Biochemist: The target is a DUF2384 domain-containing protein from Flavobacteriaceae: MKSAPKSYPIATKLPDQVNEAAVLSYLSTETVTIFSLDTLREMALFNEAVIADWLNVNVKTLRNYKNKNTVIKDHVQEKIVLLLSLFKHGKQVFGDYKAFSTWLETNNFFFDNKAPVSFLTTFSGVLFTDDRLTALEYGDNV

The starting antibody Fv, with each chain numbered sequentially, is: VH: QVQLQESGPGLVAPSQSLSITCTVSGFSLTESVVNWVRQPPGKGLEWLGMILPGGPTSYNSALKSRLSISKDNSKSQVFLKMNSLHTDDTARYYCARVGIGASAYWGQGTTLTVSS VL: DIVLTQSPASLSASVGETVTITCRASGNINSKLAWYQQKQGKSPQLLVYSASNLADGVPSRFSGSGSGTQYSLKINSLQPEDFGSYYCQHTYTKPRTFGGGTKLEIK

Folding the sequences together gives this model.
Amino acid sequence: MKSAPKSYPIATKLPDQVNEAAVLSYLSTETVTIFSLDTLREMALFNEAVIADWLNVNVKTLRNYKNKNTVIKDHVQEKIVLLLSLFKHGKQVFGDYKAFSTWLETNNFFFDNKAPVSFLTTFSGVLFTDDRLTALEYGDNV
Amino acid sequence: QVQLQESGPGLVAPSQSLSITCTVSGFSLTESVVNWVRQPPGKGLEWLGMILPGGPTSYNSALKSRLSISKDNSKSQVFLKMNSLHTDDTARYYCARVGIGASAYWGQGTTLTVSS
Amino acid sequence: DIVLTQSPASLSASVGETVTITCRASGNINSKLAWYQQKQGKSPQLLVYSASNLADGVPSRFSGSGSGTQYSLKINSLQPEDFGSYYCQHTYTKPRTFGGGTKLEIK
Repeated sequence: MKSAPKSYPIATKLPDQVNEAAVLSYLSTETVTIFSLDTLREMALFNEAVIADWLNVNVKTLRNYKNKNTVIKDHVQEKIVLLLSLFKHGKQVFGDYKAFSTWLETNNFFFDNKAPVSFLTTFSGVLFTDDRLTALEYGDNV
Repeated sequence: QVQLQESGPGLVAPSQSLSITCTVSGFSLTESVVNWVRQPPGKGLEWLGMILPGGPTSYNSALKSRLSISKDNSKSQVFLKMNSLHTDDTARYYCARVGIGASAYWGQGTTLTVSS
Repeated sequence: DIVLTQSPASLSASVGETVTITCRASGNINSKLAWYQQKQGKSPQLLVYSASNLADGVPSRFSGSGSGTQYSLKINSLQPEDFGSYYCQHTYTKPRTFGGGTKLEIK
């Protein structure tokens, strides 16, 4: 598992909120590129199969995004921004991406005793995961 | 088994500083929020502050200027410091972990008496 | 800061009675409310979280309800072990705050 990077310049532009409105607002002025995807890969200390599953693409498609000529579909762009915002929030709460990834991999009562990482395949699952991060941040049951 | 235990000086003179240590076991401070709560004799519970896994803190608005919370993740210890003690600060001081699921975890508390 | 007002401040009841304790918030707390029981000389124990969910091991004679700014804890068929103090706490905004408490005495 890679050590956590120091910082990501794109993070200052990412939404502070993890929700649909914030994603749409970001995309009204910014474009998701291969750089955005590479940033997600570096933040998320998980293998390609997990990340492909989150984006609802197969691993072959995920690898093809490395080709600079490949167009990333709108719904994949939206999911990338949402996930980047989630990881930004996770880093703020846990201090580093490794600690956040550990929490994502740990079975959790509020996730039906499953790991939160498995809920990131849907938009609503990411929103629910972020709600649990906020609960932790305010000292609620998590 | 999750456990928290507070230890402190017991008796302190006015105007001096309090330092209380919360020693935890059964969970990692890199994954959990720890709260500090106090209870004056015969009175209700008063939230003092908390520390997030990453280190950020928040405090009771009325006490913020006198409070500091820190931790040492490797020693499994959380520290509460309070400056400029008054006799009003006489209380039982608890540390508590945010609940996992349907449970919450509190220490037994340690009594501080502020008296000359 | 959100202020939680509990009422009554104290009450006495007989074994077998039903009692209700209320907690009113000065602003919406979106059901982010917990109830704690504290017996004399002991640490607080969680009874209810998220306004209406019973904590592990809590007897079904306890129930929480409410939303927005108004919340209640109900204890059916009061038992001798239920006497003590009860506190509400919100976790919706910073800082977190407790209600003033309700002392329940068994006649």

Structural biologist: All structures and binding effects here come from computation, not measurement.

Biochemist: In the first trial, does heavy Gly101Arg hurt binding? That CDR-H3 glycine's backbone hydrogen-bonds to target Asn141.

Structural biologist: Yes, predicted binding falls, so the starting design remains the incumbent. The variant has no reliable placement on the target. A long, charged side chain may not fit where the backbone comes so close.

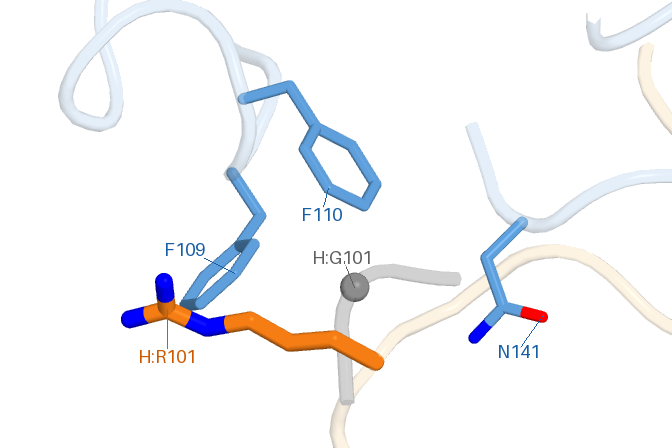
Heavy Gly101Arg is overlaid on the earlier pose near target Phe109, Phe110 and Asn141, with the old side chain gray, the new orange and target residues blue. Each close-up shows one of several predicted models, with close polar atoms joined by dashes; a bond that most other predictions lack is treated as absent in the text.

Biochemist: Should I expect heavy Glu31Trp + heavy Val33Tyr + light Lys94Met to leave binding intact, or change it? Glu31 grazes target Phe94, Thr102 and Leu136, and Val33 rests on Leu136. Lys94 forms a salt bridge with target Glu137 and lies against Tyr138.

Structural biologist: Change it, much for the worse, in the prediction. No convincing complex emerges. Added bulk in CDR-H1 or the lost charge pair could be responsible, but this trial cannot separate them.

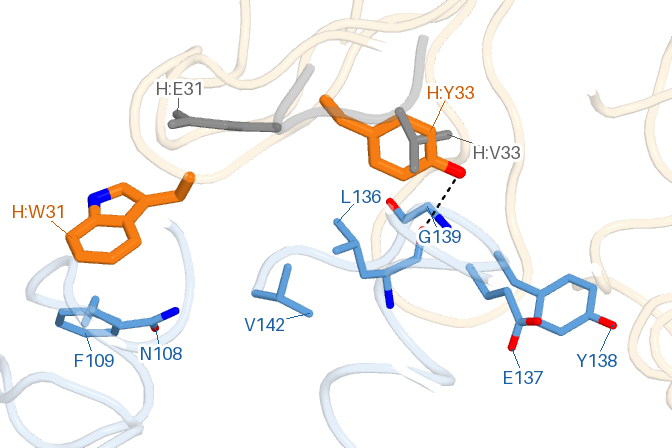
Heavy Val33Tyr and Glu31Trp are shown with target residues including Leu136, Glu137 and Tyr138.

Biochemist: I'm thinking about heavy Leu52Trp, in CDR-H2, where leucine packs against target Glu137. Worth it?

Structural biologist: Probably not; binding is predicted to fall sharply. The binding mode becomes uncertain, perhaps because the rigid indole needs more room than leucine's site offers.

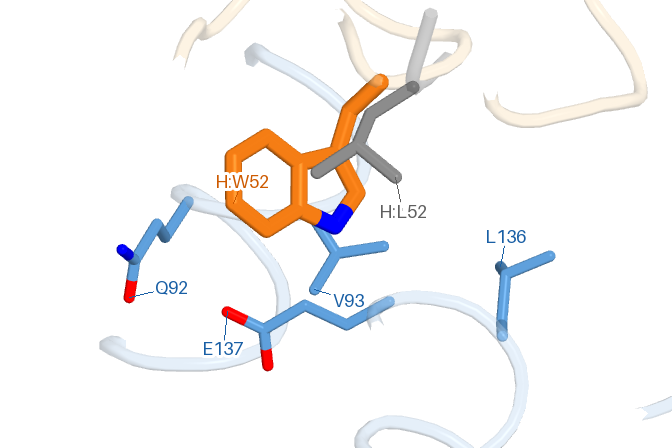
Heavy Leu52Trp is shown near target Val93, Leu136 and Glu137.

Biochemist: Suppose someone swaps in light Tyr49Leu, at a framework position touching target Phe110. Would that be an upgrade?

Structural biologist: Yes, a predicted upgrade, and the new incumbent. Leucine keeps Phe110 and also reaches target Asn141, while heavy Met50 gains contact with target Gly139. The smaller side chain may let the target's C-terminal tail settle closer in this pose.

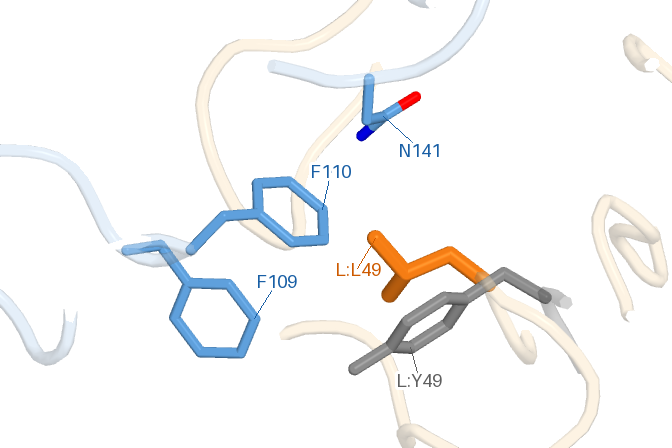
Light Tyr49Leu is shown near target Phe109, Phe110 and Asn141.

Biochemist: Is the binder improved by heavy Gly99Ser? This CDR-H3 glycine shares a backbone hydrogen bond with target Val142.

Structural biologist: It appears not; modelled binding worsens greatly, with no dependable pose. In the incumbent's arrangement, that backbone pairing may leave little space for even a small side chain.

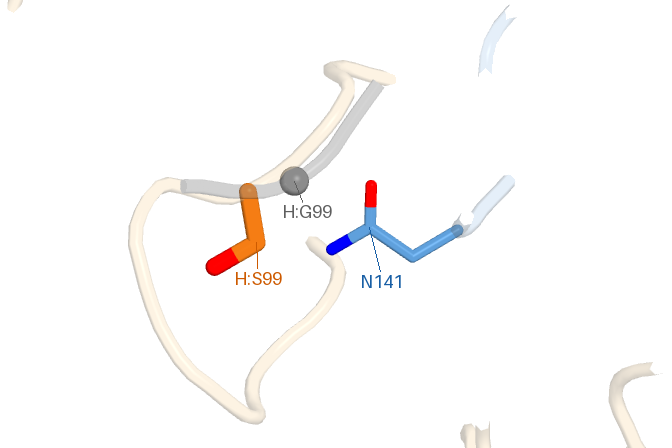
Heavy Gly99Ser is shown beside target Asn141.

Biochemist: Would you expect heavy Gly99Arg + light Lys94Leu + light Arg96Met to destabilise the complex? Gly99 pairs with target Val142, Lys94 leans on target Tyr138, and Arg96 packs against target Gly139 and hydrogen-bonds to its backbone.

Structural biologist: Yes, the complex is likely much less stable, and its geometry is unresolved. Methionine cannot replace arginine's hydrogen bonding, and position 99 may be crowded, but no single mutation can be blamed.

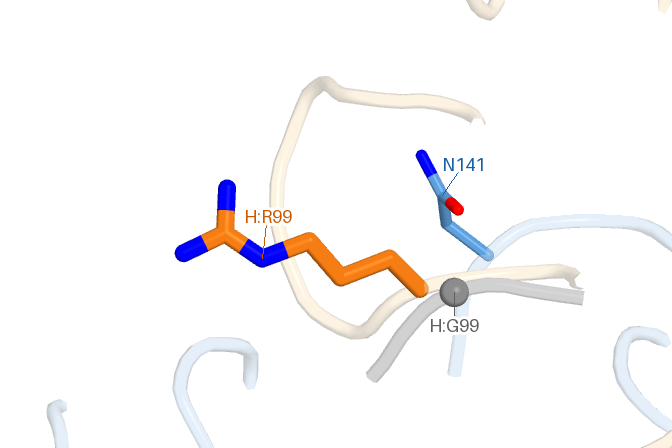
Heavy Gly99Arg is shown beside target Asn141.

Biochemist: Does heavy Glu31Phe + Val98Thr + Ser103Asn hurt binding? Glu31 skims target Phe94 and Thr102, Val98 sits against target Gly139, and Ser103's backbone hydrogen-bonds to target Asn141.

Structural biologist: No, it is predicted to help, and all three carry forward. Phe31 packs on target Thr102, Trp103 and Thr106. Thr98 hydrogen-bonds to the backbone of Gly139 and, through its own backbone, to Asn141. Asn103 only brushes target Phe110.

The pose shifts too. Heavy Val33's backbone now bonds to Asn141, and heavy Asn35 to Gly139's backbone. Heavy Gly99 and Gly101 lose their bonds to the tail, and light Lys32 loses a salt bridge with target Asp131. Aromatic packing and better pairing with the tail plausibly outweigh those losses, though the credit belongs to the set.

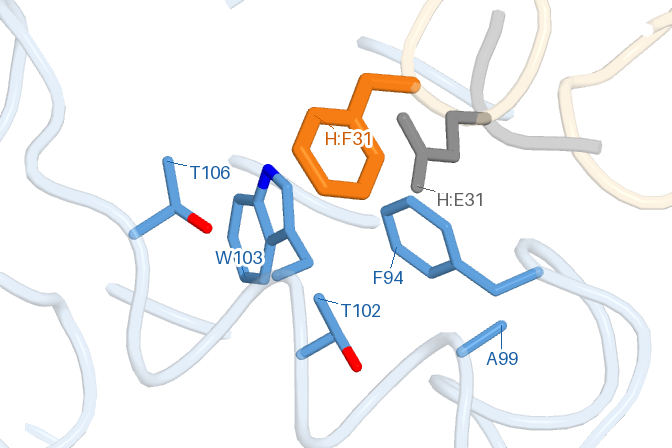
Heavy Glu31Phe is shown near target Phe94, Thr102, Trp103 and Thr106.

Biochemist: Should I expect heavy Leu52Trp + light Arg96Ser to preserve binding, or change it? Leu52 still touches target Glu137. Arg96 now bonds to the backbone of target Tyr138 and Gly139 and forms a salt bridge with Asp140.

Structural biologist: Change it, with a large predicted loss and no trustworthy pose. Tryptophan was already unfavorable alone, so the cost of shortening Arg96 is unclear, although serine could hardly span those partners.

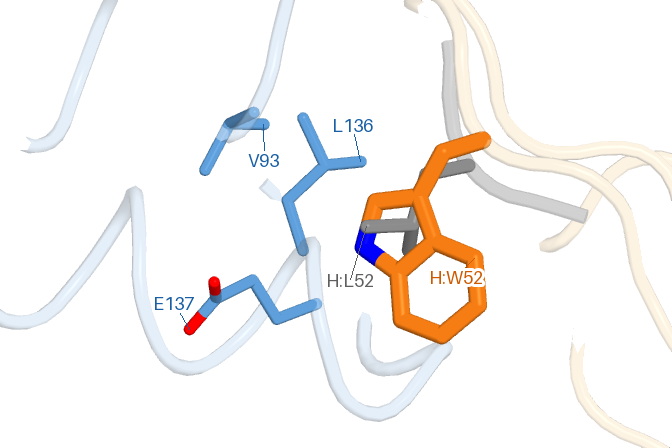
Heavy Leu52Trp is shown with target Val93, Leu136 and Glu137.

Biochemist: What about light Thr91Ile, in CDR-L3? The threonine touches target Asp140 and hydrogen-bonds to it. Worth it?

Structural biologist: Probably not; a steep drop in binding is predicted. Isoleucine keeps the packing but has no hydroxyl to offer. Light Arg96 also loses its salt bridge with Asp140, and heavy Pro53 its contact with target Val93. The carboxylate seems to prefer polar neighbours.

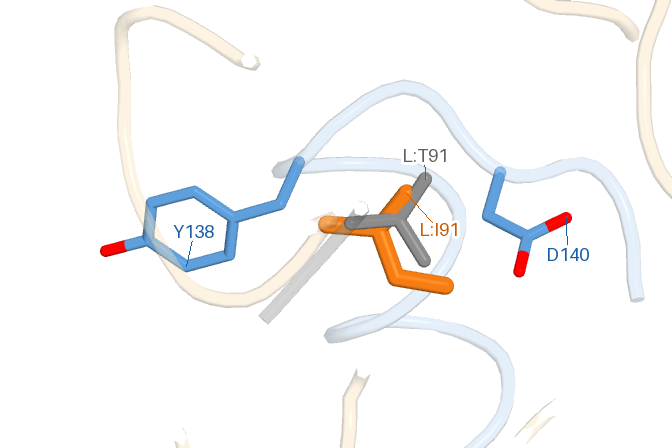
Light Thr91Ile is shown near target Tyr138 and Asp140.

Biochemist: Suppose heavy Phe31Tyr goes in, where the ring lies on target Thr102, Trp103 and Thr106. An upgrade?

Structural biologist: No, a predicted downgrade. Tyrosine touches target Phe94 and Thr102 but gives up Trp103 and Thr106. Heavy Ile100 gains contact with target Asn141, while light Lys94 leaves target Glu137. The added hydroxyl may push the ring off its preferred patch.

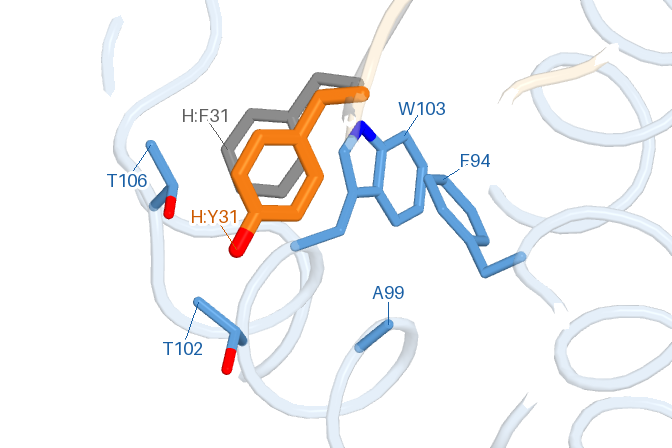
Heavy Phe31Tyr is shown near target Phe94, Thr102, Trp103 and Thr106.

Biochemist: Is the binder improved by heavy Thr98Val + heavy Asn103Ser + light Thr91His? Thr98 bonds to target Gly139 and Asn141, Asn103 grazes target Phe110, and Thr91 bonds to target Asp140.

Structural biologist: It appears not; computed binding worsens. His91 keeps a hydrogen bond to Asp140, but Val98 makes only glancing contact with the tail. The earlier backbone bonds from heavy Gly99, Gly101 and Ser103 return, while those from heavy Val33 and Asn35 vanish and Phe31 leaves target Thr106. That suggests the network around Thr98 is preferable, though the histidine confounds the comparison.

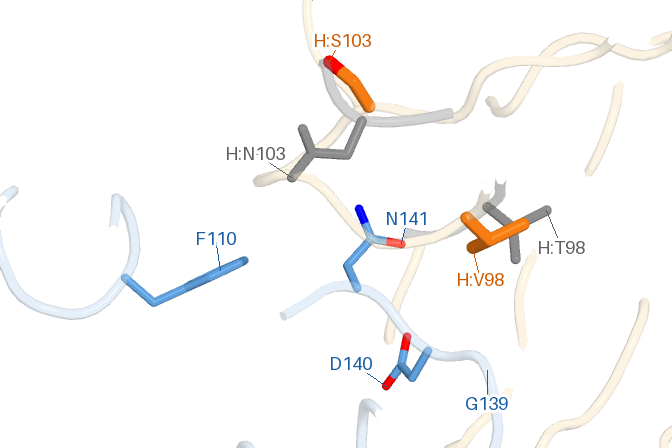
Heavy Thr98Val and Asn103Ser are shown near target Phe110, Gly139, Asp140 and Asn141.

Biochemist: Would you expect heavy Gly54Trp + light Thr93Ile to destabilise the complex? Gly54 pairs backbone to backbone with target Val93, and Thr93 just reaches target Tyr138.

Structural biologist: Yes, severe destabilisation is predicted, with no clear binding mode. I suspect tryptophan obstructs the close backbone approach, but neither mutation is tried alone.

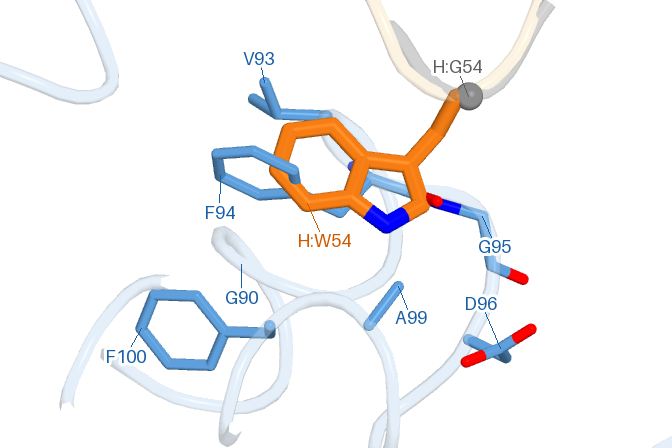
Heavy Gly54Trp is overlaid on the earlier pose near target Val93, Phe94 and Gly95.

Biochemist: Does heavy Gly99Arg + light Arg96Ile hurt binding? Gly99 now only skims target Asp140 and Asn141, while Arg96 holds target Tyr138, Gly139 and Asp140.

Structural biologist: Yes, predicted binding suffers greatly, and the antibody finds no settled position. Isoleucine can supply neither Arg96's hydrogen bonds nor its charge, and an arginine on the other chain apparently cannot compensate. It may do harm of its own.

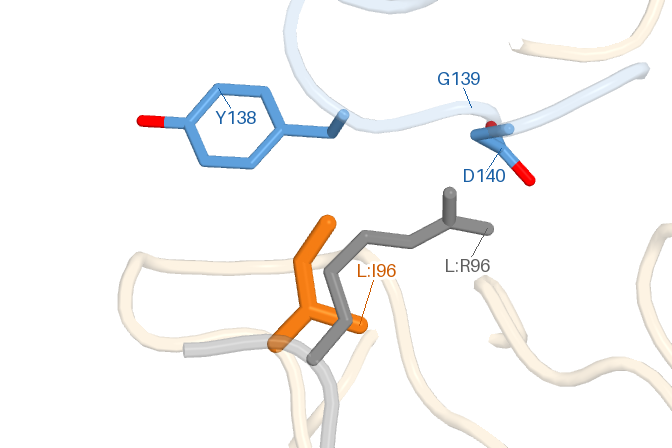
Light Arg96Ile is shown near target Tyr138, Gly139 and Asp140.

Biochemist: Should I expect heavy Pro56Ala to leave binding intact, or change it? This CDR-H2 proline has only marginal contact with target Gln92.

Structural biologist: Change it, much for the better, according to the prediction, and this becomes the incumbent. Alanine has no persistent target contact, so contacts don't explain the gain. Removing proline's backbone constraint might let the loop sit more comfortably.

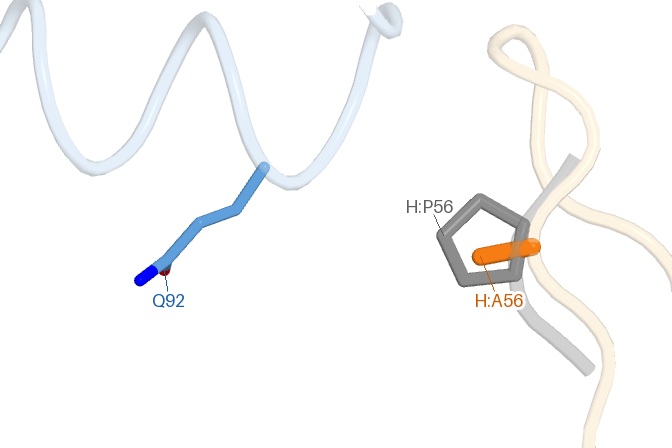
Heavy Pro56Ala is shown near target Gln92.

Biochemist: I'm thinking about light Thr91Ile on this incumbent, where threonine only lightly touches target Tyr138 and Asp140. Worth it?

Structural biologist: Probably not; binding is predicted to fall. Isoleucine packs on Asp140, but light Arg96 loses its bond to Tyr138's backbone. In both backgrounds, then, the larger nonpolar side chain seems to disturb that arginine.

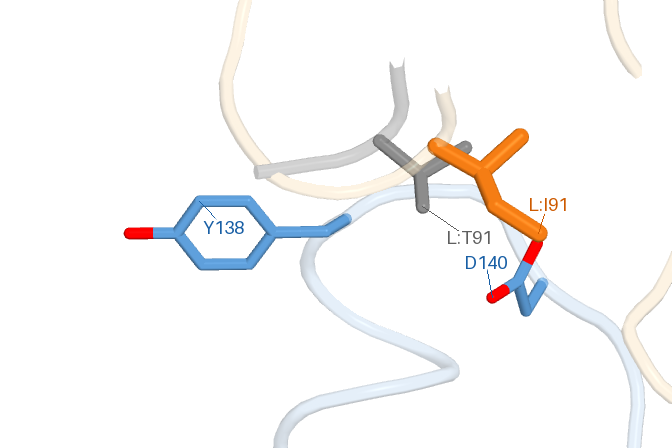
Light Thr91Ile is shown beside target Tyr138 and Asp140.

Biochemist: Suppose someone swaps in heavy Leu52Tyr, replacing the leucine against target Glu137. Would that be an upgrade?

Structural biologist: No, a large predicted downgrade, without a credible pose. Tyrosine could in principle hydrogen-bond to glutamate, yet it fares like tryptophan, suggesting that large rings fit poorly here.

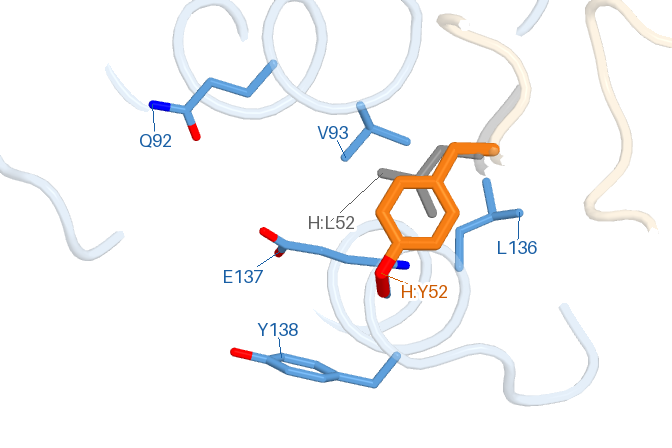
Heavy Leu52Tyr is shown near target Val93, Leu136, Glu137 and Tyr138.

Biochemist: Is the binder improved by heavy Gly99Ser + light Leu49Tyr? Gly99 brushes target Asp140 and Asn141, and Leu49 grazes Asp140.

Structural biologist: It appears so; predicted binding improves, and both are kept. Ser99 packs against target Phe110 and Asn141, while the restored Tyr49 has no lasting target contact. Serine was unfavorable when Gly99 paired with target Val142, so the shifted pose may have made room for it. The two mutations' contributions remain unseparated.

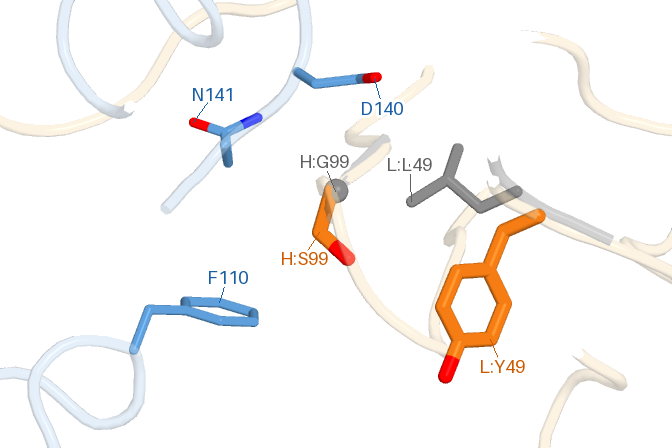
Heavy Gly99Ser and light Leu49Tyr are shown near target Phe110, Asp140 and Asn141.

Biochemist: Which design is best overall, and what does this target want?

Structural biologist: This incumbent, predicted to bind far better than the start, with a confidently modelled interface. It carries heavy Glu31Phe + Pro56Ala + Val98Thr + Gly99Ser + Ser103Asn and the original light chain: VH: QVQLQESGPGLVAPSQSLSITCTVSGFSLTFSVVNWVRQPPGKGLEWLGMILPGGATSYNSALKSRLSISKDNSKSQVFLKMNSLHTDDTARYYCARTSIGANAYWGQGTTLTVSS VL: DIVLTQSPASLSASVGETVTITCRASGNINSKLAWYQQKQGKSPQLLVYSASNLADGVPSRFSGSGSGTQYSLKINSLQPEDFGSYYCQHTYTKPRTFGGGTKLEIK

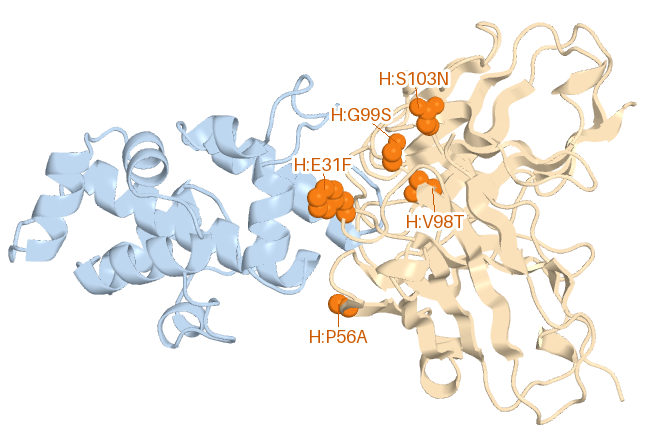
The whole final complex shows the target in pale blue, the binder in pale orange and side chains differing from the start as orange spheres.

Structural biologist: The predictions favor a polar grip on the target's tail. Light Arg96 bonds to the backbone of target Tyr138 and Gly139 and pairs with Asp140, with a small, polar light Thr91 alongside. Heavy Thr98 bonds to Gly139, Asp140 and Asn141, supported by heavy Asn35 and the backbones of heavy Val33 and Ile100.

Around that grip, they favor closely fitted packing: heavy Phe31 on target Thr102, Trp103 and Thr106, heavy Leu52 on Glu137, and heavy Met50 and light Lys94 on Tyr138. They also favor alanine over proline at heavy 56 and small residues at heavy 54, 99 and 101, with serine at 99 depending on its surroundings.

The changes to avoid, by these predictions, are large aromatics at heavy 52, tyrosine at heavy 31, arginine at heavy 101 and isoleucine at light 91. On evidence from combinations alone, the same goes for bulk at heavy 33, 54 or 99 and for replacing light Lys94 or Arg96.